A lone phenylalanine sits on a strand beside helices rich in glutamate. It is the only aromatic residue at our site on the target, a RelE/ParE family toxin from a type II toxin-antitoxin system of Collinsella tanakaei.

The target: MRAVFSDAAVEDLESIERYILSYRDEPFLERFEEGLAALVRSIAERPWSRPVYQFPPGAEPTMEYRSANTYNYKVFYRVDEPSDTVIVYRILHVRSDFTRVF

The starting binder, an antibody Fv: VH: EVQLVESGGGVVQPGRSLRLSCAASGFLFELKAMHWVRQAPGKGLEWVAVIKRNSDTTYYADSVKGRFTISRDNSKSTLYLQMNNLRAEDTAVYYCARALYYRSGDGGTKSSVLIYWGQGTLVTVSS VL: QSVLTQPPSVSAAPGQKVTISCSGSSSNIGRYGVSWYQQLPGTAPKLLIYDNSYRLSGIPDRFSGSKSGTSATLGITGLQTGDEADYYCGTWDSSGNRWVFGGGTKLTVL

In silico complex, binder last:
Amino acid sequence: MRAVFSDAAVEDLESIERYILSYRDEPFLERFEEGLAALVRSIAERPWSRPVYQFPPGAEPTMEYRSANTYNYKVFYRVDEPSDTVIVYRILHVRSDFTRVF
Amino acid sequence: EVQLVESGGGVVQPGRSLRLSCAASGFLFELKAMHWVRQAPGKGLEWVAVIKRNSDTTYYADSVKGRFTISRDNSKSTLYLQMNNLRAEDTAVYYCARALYYRSGDGGTKSSVLIYWGQGTLVTVSS
Amino acid sequence: QSVLTQPPSVSAAPGQKVTISCSGSSSNIGRYGVSWYQQLPGTAPKLLIYDNSYRLSGIPDRFSGSKSGTSATLGITGLQTGDEADYYCGTWDSSGNRWVFGGGTKLTVL
Repeated sequence: MRAVFSDAAVEDLESIERYILSYRDEPFLERFEEGLAALVRSIAERPWSRPVYQFPPGAEPTMEYRSANTYNYKVFYRVDEPSDTVIVYRILHVRSDFTRVF
Repeated sequence: EVQLVESGGGVVQPGRSLRLSCAASGFLFELKAMHWVRQAPGKGLEWVAVIKRNSDTTYYADSVKGRFTISRDNSKSTLYLQMNNLRAEDTAVYYCARALYYRSGDGGTKSSVLIYWGQGTLVTVSS
Repeated sequence: QSVLTQPPSVSAAPGQKVTISCSGSSSNIGRYGVSWYQQLPGTAPKLLIYDNSYRLSGIPDRFSGSKSGTSATLGITGLQTGDEADYYCGTWDSSGNRWVFGGGTKLTVL
């Protein structure tokens, strides 16, 4: 499948880059971007291999999301089979309150 | 690791066309602005073109406008420069470069820097 | 002439200091962060400094940068023969919607 990013996921990535650069850690930014690129490629190749994220009861969003981690960030995505596309919806720090951002 | 590898350079006659490629790896290519920069023998750096993410926004140097087309294939992580109607003054080493965007301090103006560069490919336009 | 103006050359002895100026306008240096690039003979340019004064990780602290108004300065102290290179400033220019470089400065270490 091909991978695309929602507007929110693009904004998430820009915020992560801005955060890492706020302390000038360009070597980590490079490693993070490499790891994220590898993860997204892995997801696109095997889109059903990652678990559906289990939100707390009563806090479920209207859609199901699969998730995978790289470093301290979680990638939330969906599979759109009719378009043969993986849609990355959010890229969030693992300590974020996910119930407040879906 | 981030890698940028240019190819497609060579010797061509004036008025002919050439397409350069830049193979990218180690980052989410589709989300990054990409540049072409050239350097004529013994001269300084001359910026050529930029393509923003999603291929919707391109800018060109006046010296190449109307003759060169920057494009990208995000599925192949590849940047292109189509060079038409080549002239002797287009003789140069052509580099691809990846932009990094940042803000100065809290809420500063969004700025860019050409953080990663390829090793270049030589284009020679000669009779 | 380049949109950004640099001296064509500077020189000094090993261990000395040089500065390289880069003069622009309110639509470029006055508005956007300046970056500095080193090009050793026969090599691709590499980034030294971005956002006027921030050294890329791994760049020695004898390289420094600053900006005042529409001018930027690269400083190099403790000159070494390996510093012989061409140096370029670069930034975005909003008036022309283009990236711009200075004309480059050849550093000779005598």

Binder residues are marked heavy or light, and numbering runs sequentially along each chain. The structures are computed rather than measured, as is every verdict on whether a swap strengthens, weakens or maintains binding. Each round builds on the running best, initially the starting design.

What happens if heavy K32R trades one positive side chain for another in CDR-H1?

Prediction: The variant is predicted to bind more weakly. The lysine forms salt bridges with target E17 and E33, whereas the arginine version cannot be placed reliably on the target. Charge alone is apparently not enough, and shape may matter. We keep the lysine.

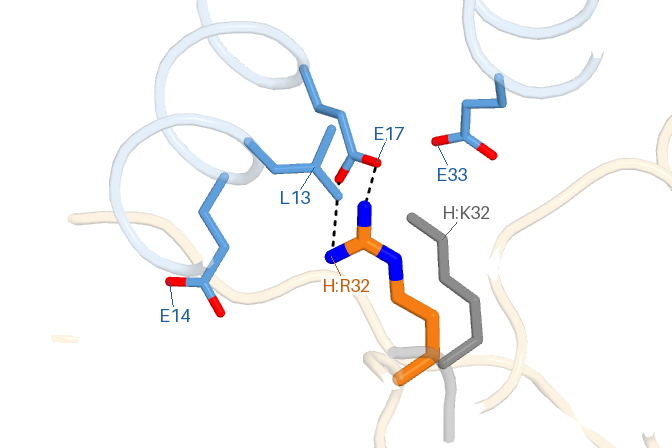
Heavy K32R, with the old side chain in gray, the new one in orange, and target L13, E14, E17 and E33 in blue. Here and below, any dashes link polar atoms that lie close in one sampled model; a bond that most other predictions lack is treated as absent in the text.

What does heavy G26H do by adding a side chain earlier in that loop?

Prediction: Binding is expected to stay about the same, so the glycine remains. Its backbone hydrogen bond with target E34 gives way to histidine packing against that residue, and heavy K110 loses its salt bridge to target E14.

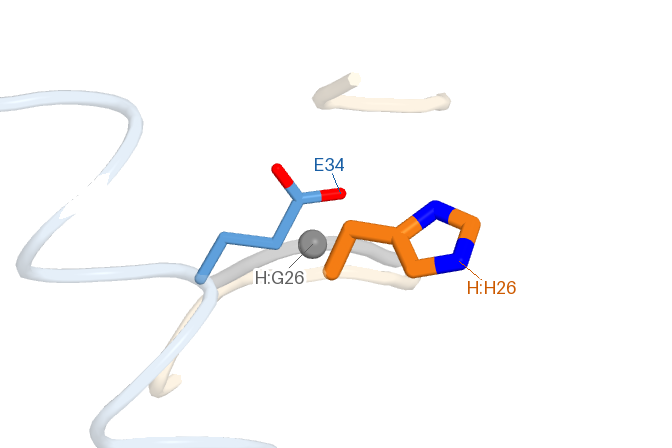
Heavy G26H beside target E34.

How does light Y54F, which removes a hydroxyl from CDR-L2, affect things?

Prediction: The swap leaves modelled binding essentially unchanged and is not kept. The tyrosine has no consistent partner and the phenylalanine only grazes target R18, so the hydroxyl seems dispensable.

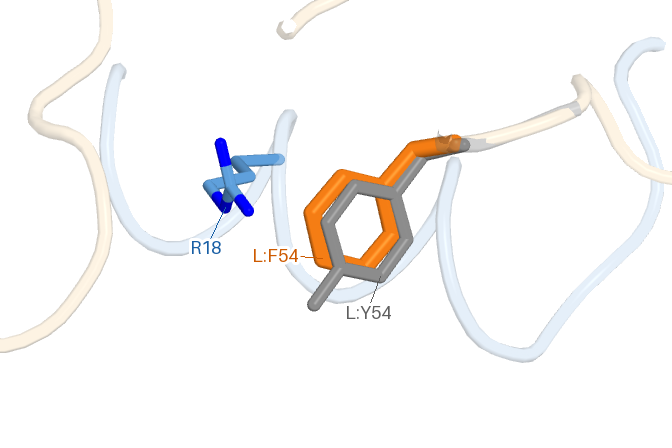
Light Y54F near target R18.

What if heavy L28E puts an acid in CDR-H1?

Prediction: This is predicted to diminish binding sharply. The leucine nestles against target F5, L36, A37 and V40, and with glutamate no dependable complex emerges. Pressing a charge into that hydrophobic patch probably strips it of water with nothing in return. The leucine stays.

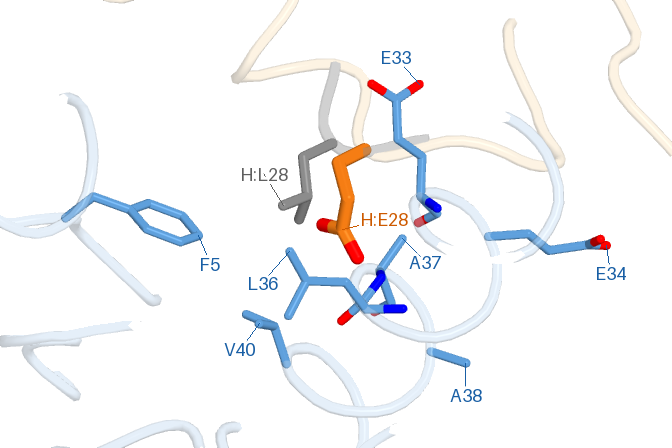
Heavy L28E with target residues including F5, L36, A37 and V40.

And what of an acid in CDR-L2, through light L56D?

Prediction: The variant is predicted to bind far more weakly and is dropped. The leucine only brushes target E26, yet with aspartate the binder's position becomes uncertain. Repulsion between the two acids is a plausible cause.

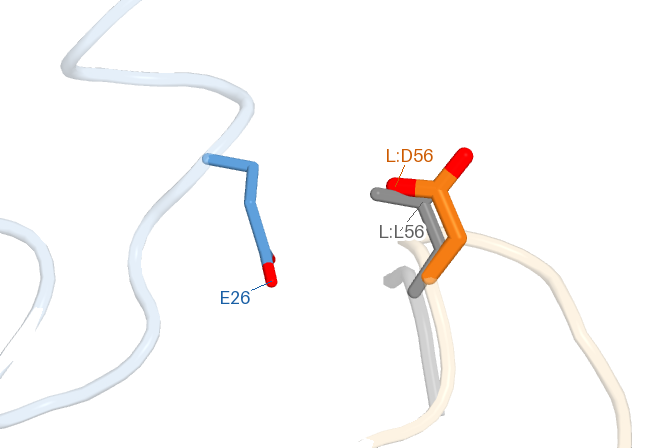
Light L56D near target E26.

How does an acid fare in CDR-H3, with heavy Y101E?

Prediction: The swap is predicted to boost binding, giving a new running best. The tyrosine has no stable contact, while the glutamate lies near target E14, a like charge. Elsewhere, light S57 gains packing against target D25. These contacts do not readily explain the improvement.

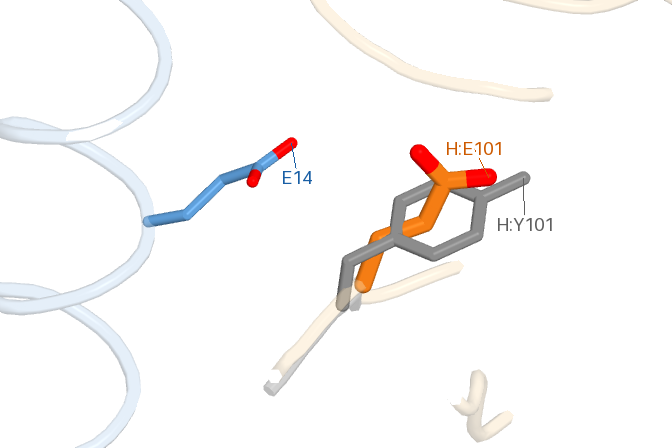
Heavy Y101E beside target E14.

What comes of combining heavy E30Y, heavy R53Y and heavy Y116I?

Prediction: Computed binding holds roughly level, and none is carried forward. Heavy Y30 rests on target F5, which the glutamate only skims, and heavy Y53 in CDR-H2 meets target V10 as the arginine does. Heavy L100 gains packing against target E14 and R18, but heavy I116 gives up the tyrosine's contacts with target E26 and E30. Gains and losses may cancel.

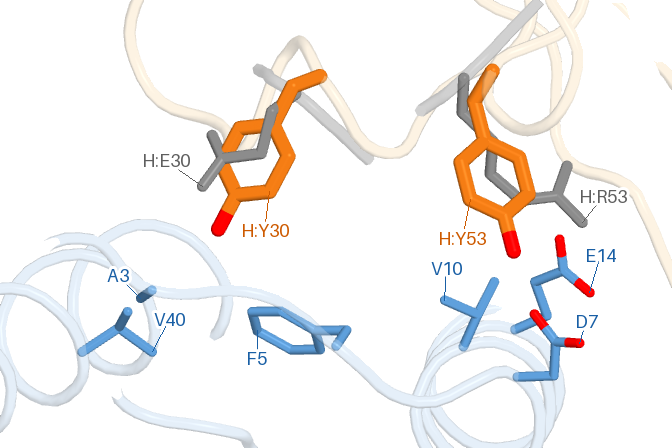
Heavy R53Y and E30Y with target residues including F5, V10 and E14.

What does the longer polar side chain of heavy S111Q do in CDR-H3?

Prediction: No real change in binding is expected, so the running best stands. Neither residue engages the target consistently, although heavy V2 loses a backbone hydrogen bond to target E30.

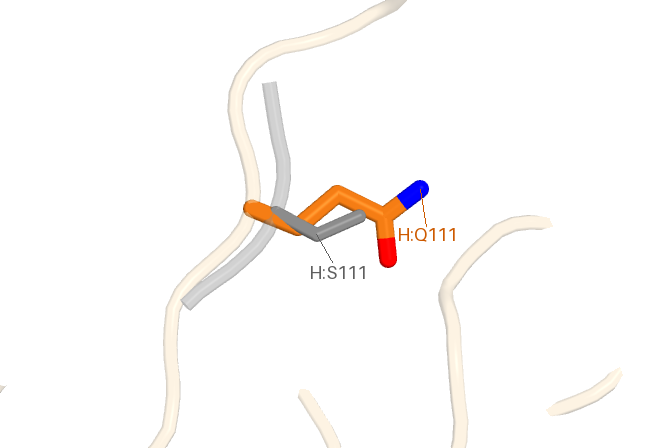
Heavy S111Q, with no target residue close enough to draw.

Where does a round of heavy K32L, heavy N54D and light S94G lead?

Prediction: Together they are predicted to diminish binding, and we set them aside. Leucine forfeits the lysine's salt bridge to target E17, while the other two positions, in CDR-H2 and CDR-L3, have no lasting contact before or after. Heavy V2 and Y116 also let go of target E30 and E26, respectively. The lost bridge is a reasonable suspect, though this round does not isolate it.

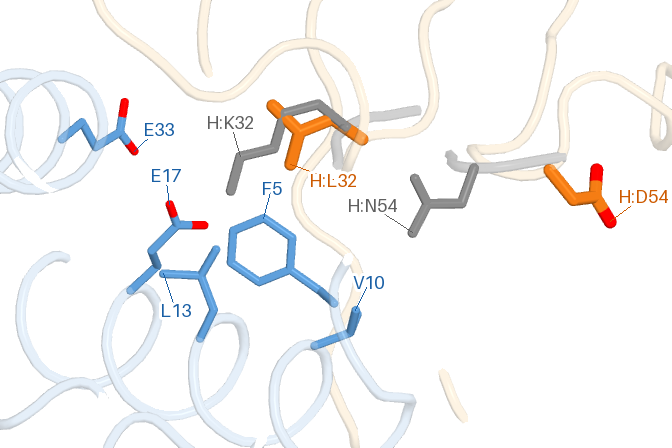
Heavy K32L and N54D with target F5, V10, L13, E17 and E33.

On so acidic a target, what do heavy L28H, heavy L31K and heavy S104R achieve?

Prediction: The trio is predicted to bind much more weakly and is discarded. Both leucines lie against target F5, and the CDR-H3 serine just reaches target R18. The variant has no trustworthy placement, perhaps because polar side chains now face the hydrophobic patch.

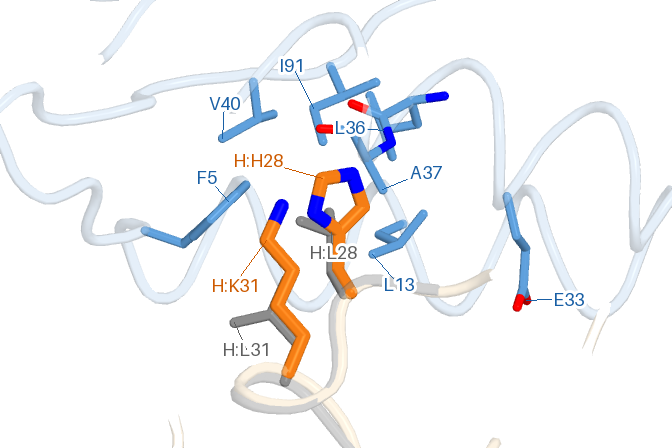
Heavy L28H and L31K with target residues including F5, L36, A37 and V40.

How about heavy K32Y and heavy S111Q together with light L56R?

Prediction: This design is predicted to bind more tightly, and all three swaps join the running best. The tyrosine replaces the salt bridge to target E17 with a hydrogen bond and packing. Light R56 leans on target L21 as the leucine does, and heavy Q111 still lacks a partner. Contacts of heavy V2, heavy Y116 and light S57 with target E30, E26 and D25, respectively, are lost. Since heavy S111Q alone is neutral, the gain probably involves one or both of the other swaps.

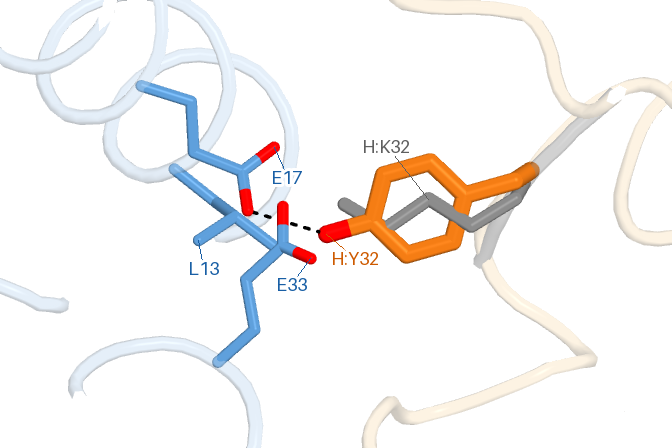
Heavy K32Y with target L13, E17 and E33.

What follows from heavy R53M, heavy E101R and heavy I115V?

Prediction: They are predicted to diminish binding greatly, so none is adopted. Heavy R101 packs against target E17, ending the like-charge pairing with target E14. However, the methionine loses the arginine's salt bridge to target D7 and most of its contact with target V10, and the valine loses the isoleucine's hold on target L21. The binder shifts, gaining contacts with target R24, E26 and E30 but losing heavy G26's backbone bond and the packing of heavy Y32 and L100. No single swap can be blamed.

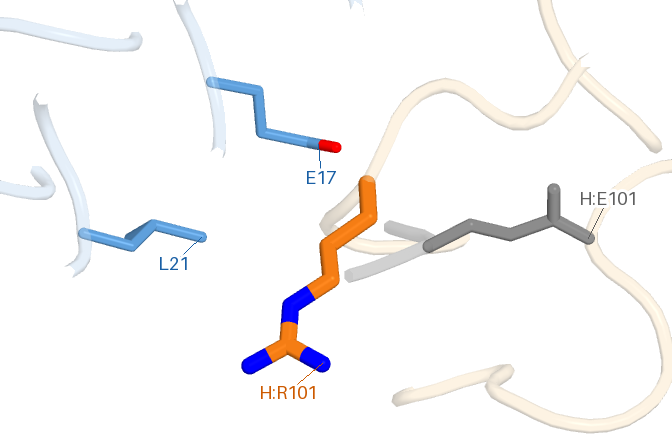
Heavy E101R with target E17 and L21.

What should we expect from heavy L28V, heavy L31R and heavy Y102W?

Prediction: Far weaker binding is predicted, and the running best is unchanged. The leucines cover the patch around target F5 and the tyrosine lies against target R18, but the variant yields no convincing arrangement. Valine may be too short, arginine too polar or tryptophan too bulky.

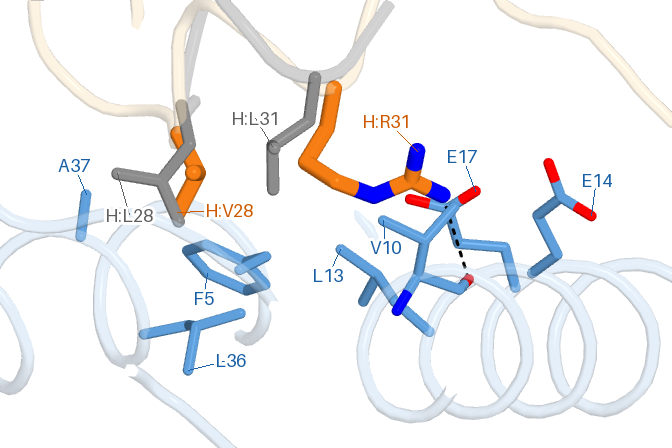
Heavy L28V and L31R with target residues including F5, L13, L36 and A37.

What happens when heavy G107T replaces a glycine in CDR-H3?

Prediction: Threonine is predicted to boost binding and enters the running best. Neither residue holds a contact with the target, and light Y50 loses its packing against target R18, so the contacts offer no explanation. A stiffer loop is one possibility.

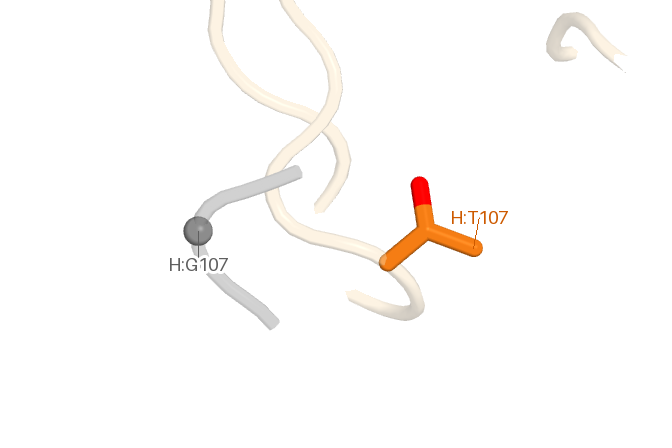
Heavy G107T, with no target residue near enough to show.

How do heavy F27M, heavy L31E and heavy R103Y fare together?

Prediction: The variant is predicted to bind far more weakly and is not retained. Beforehand, heavy F27 packs against target E33, heavy L31 meets target F5, and heavy R103 has a backbone hydrogen bond to target R18. Afterward, the modelled complex is too uncertain to read. An acid beside target F5 may contribute.

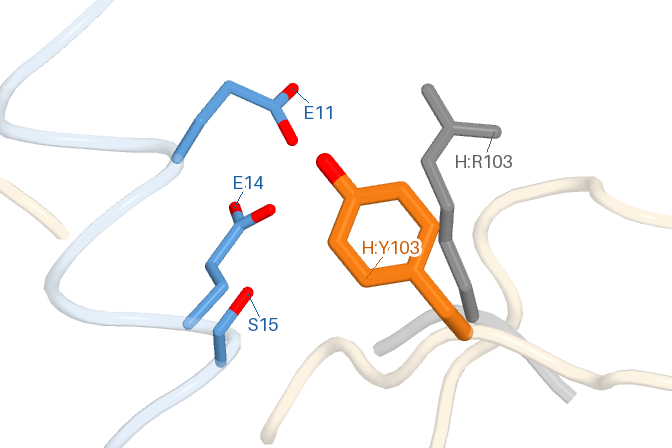
Heavy R103Y with target E11, E14 and S15.

The overall best carries heavy K32Y, Y101E, G107T and S111Q plus light L56R. It is predicted to bind far more tightly than the start, with a confidently modelled interface.

Its sequence: VH: EVQLVESGGGVVQPGRSLRLSCAASGFLFELYAMHWVRQAPGKGLEWVAVIKRNSDTTYYADSVKGRFTISRDNSKSTLYLQMNNLRAEDTAVYYCARALEYRSGDTGTKQSVLIYWGQGTLVTVSS VL: QSVLTQPPSVSAAPGQKVTISCSGSSSNIGRYGVSWYQQLPGTAPKLLIYDNSYRRSGIPDRFSGSKSGTSATLGITGLQTGDEADYYCGTWDSSGNRWVFGGGTKLTVL

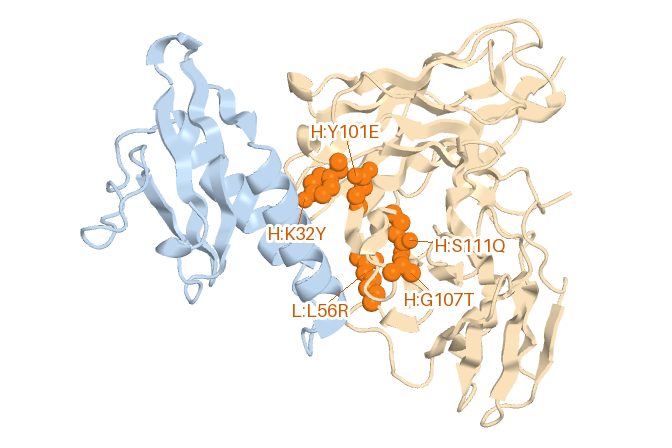
The whole final complex, with the target in pale blue, the binder in pale orange and side chains that differ from the start as orange spheres.

So what does this target want from a binder? The predictions favor leucines at heavy 28 and 31 against the hydrophobic patch around target F5. At heavy 32, the best design uses tyrosine to hydrogen-bond with target E17 and E33. Positive side chains sit at heavy R98, facing target E33, and heavy K110, facing target E11 and E14. Heavy G26 and F27 meet target E34 and E33, heavy R53 covers target V10, and heavy Y102, heavy R103 and light D51 surround target R18. Light Y50 and light 55 to 57 hold target L21 and S22. Glutamate at heavy 101 and threonine at heavy 107 are also favored, for unclear reasons.

The predictions disfavor acids at heavy 28 and light 56, arginine at heavy 32 and, less certainly, charged residues at heavy 31, which appear only in combined swaps. Even on this acidic surface, they favor charge placed against specific partners, with the hydrophobic patch kept under nonpolar cover.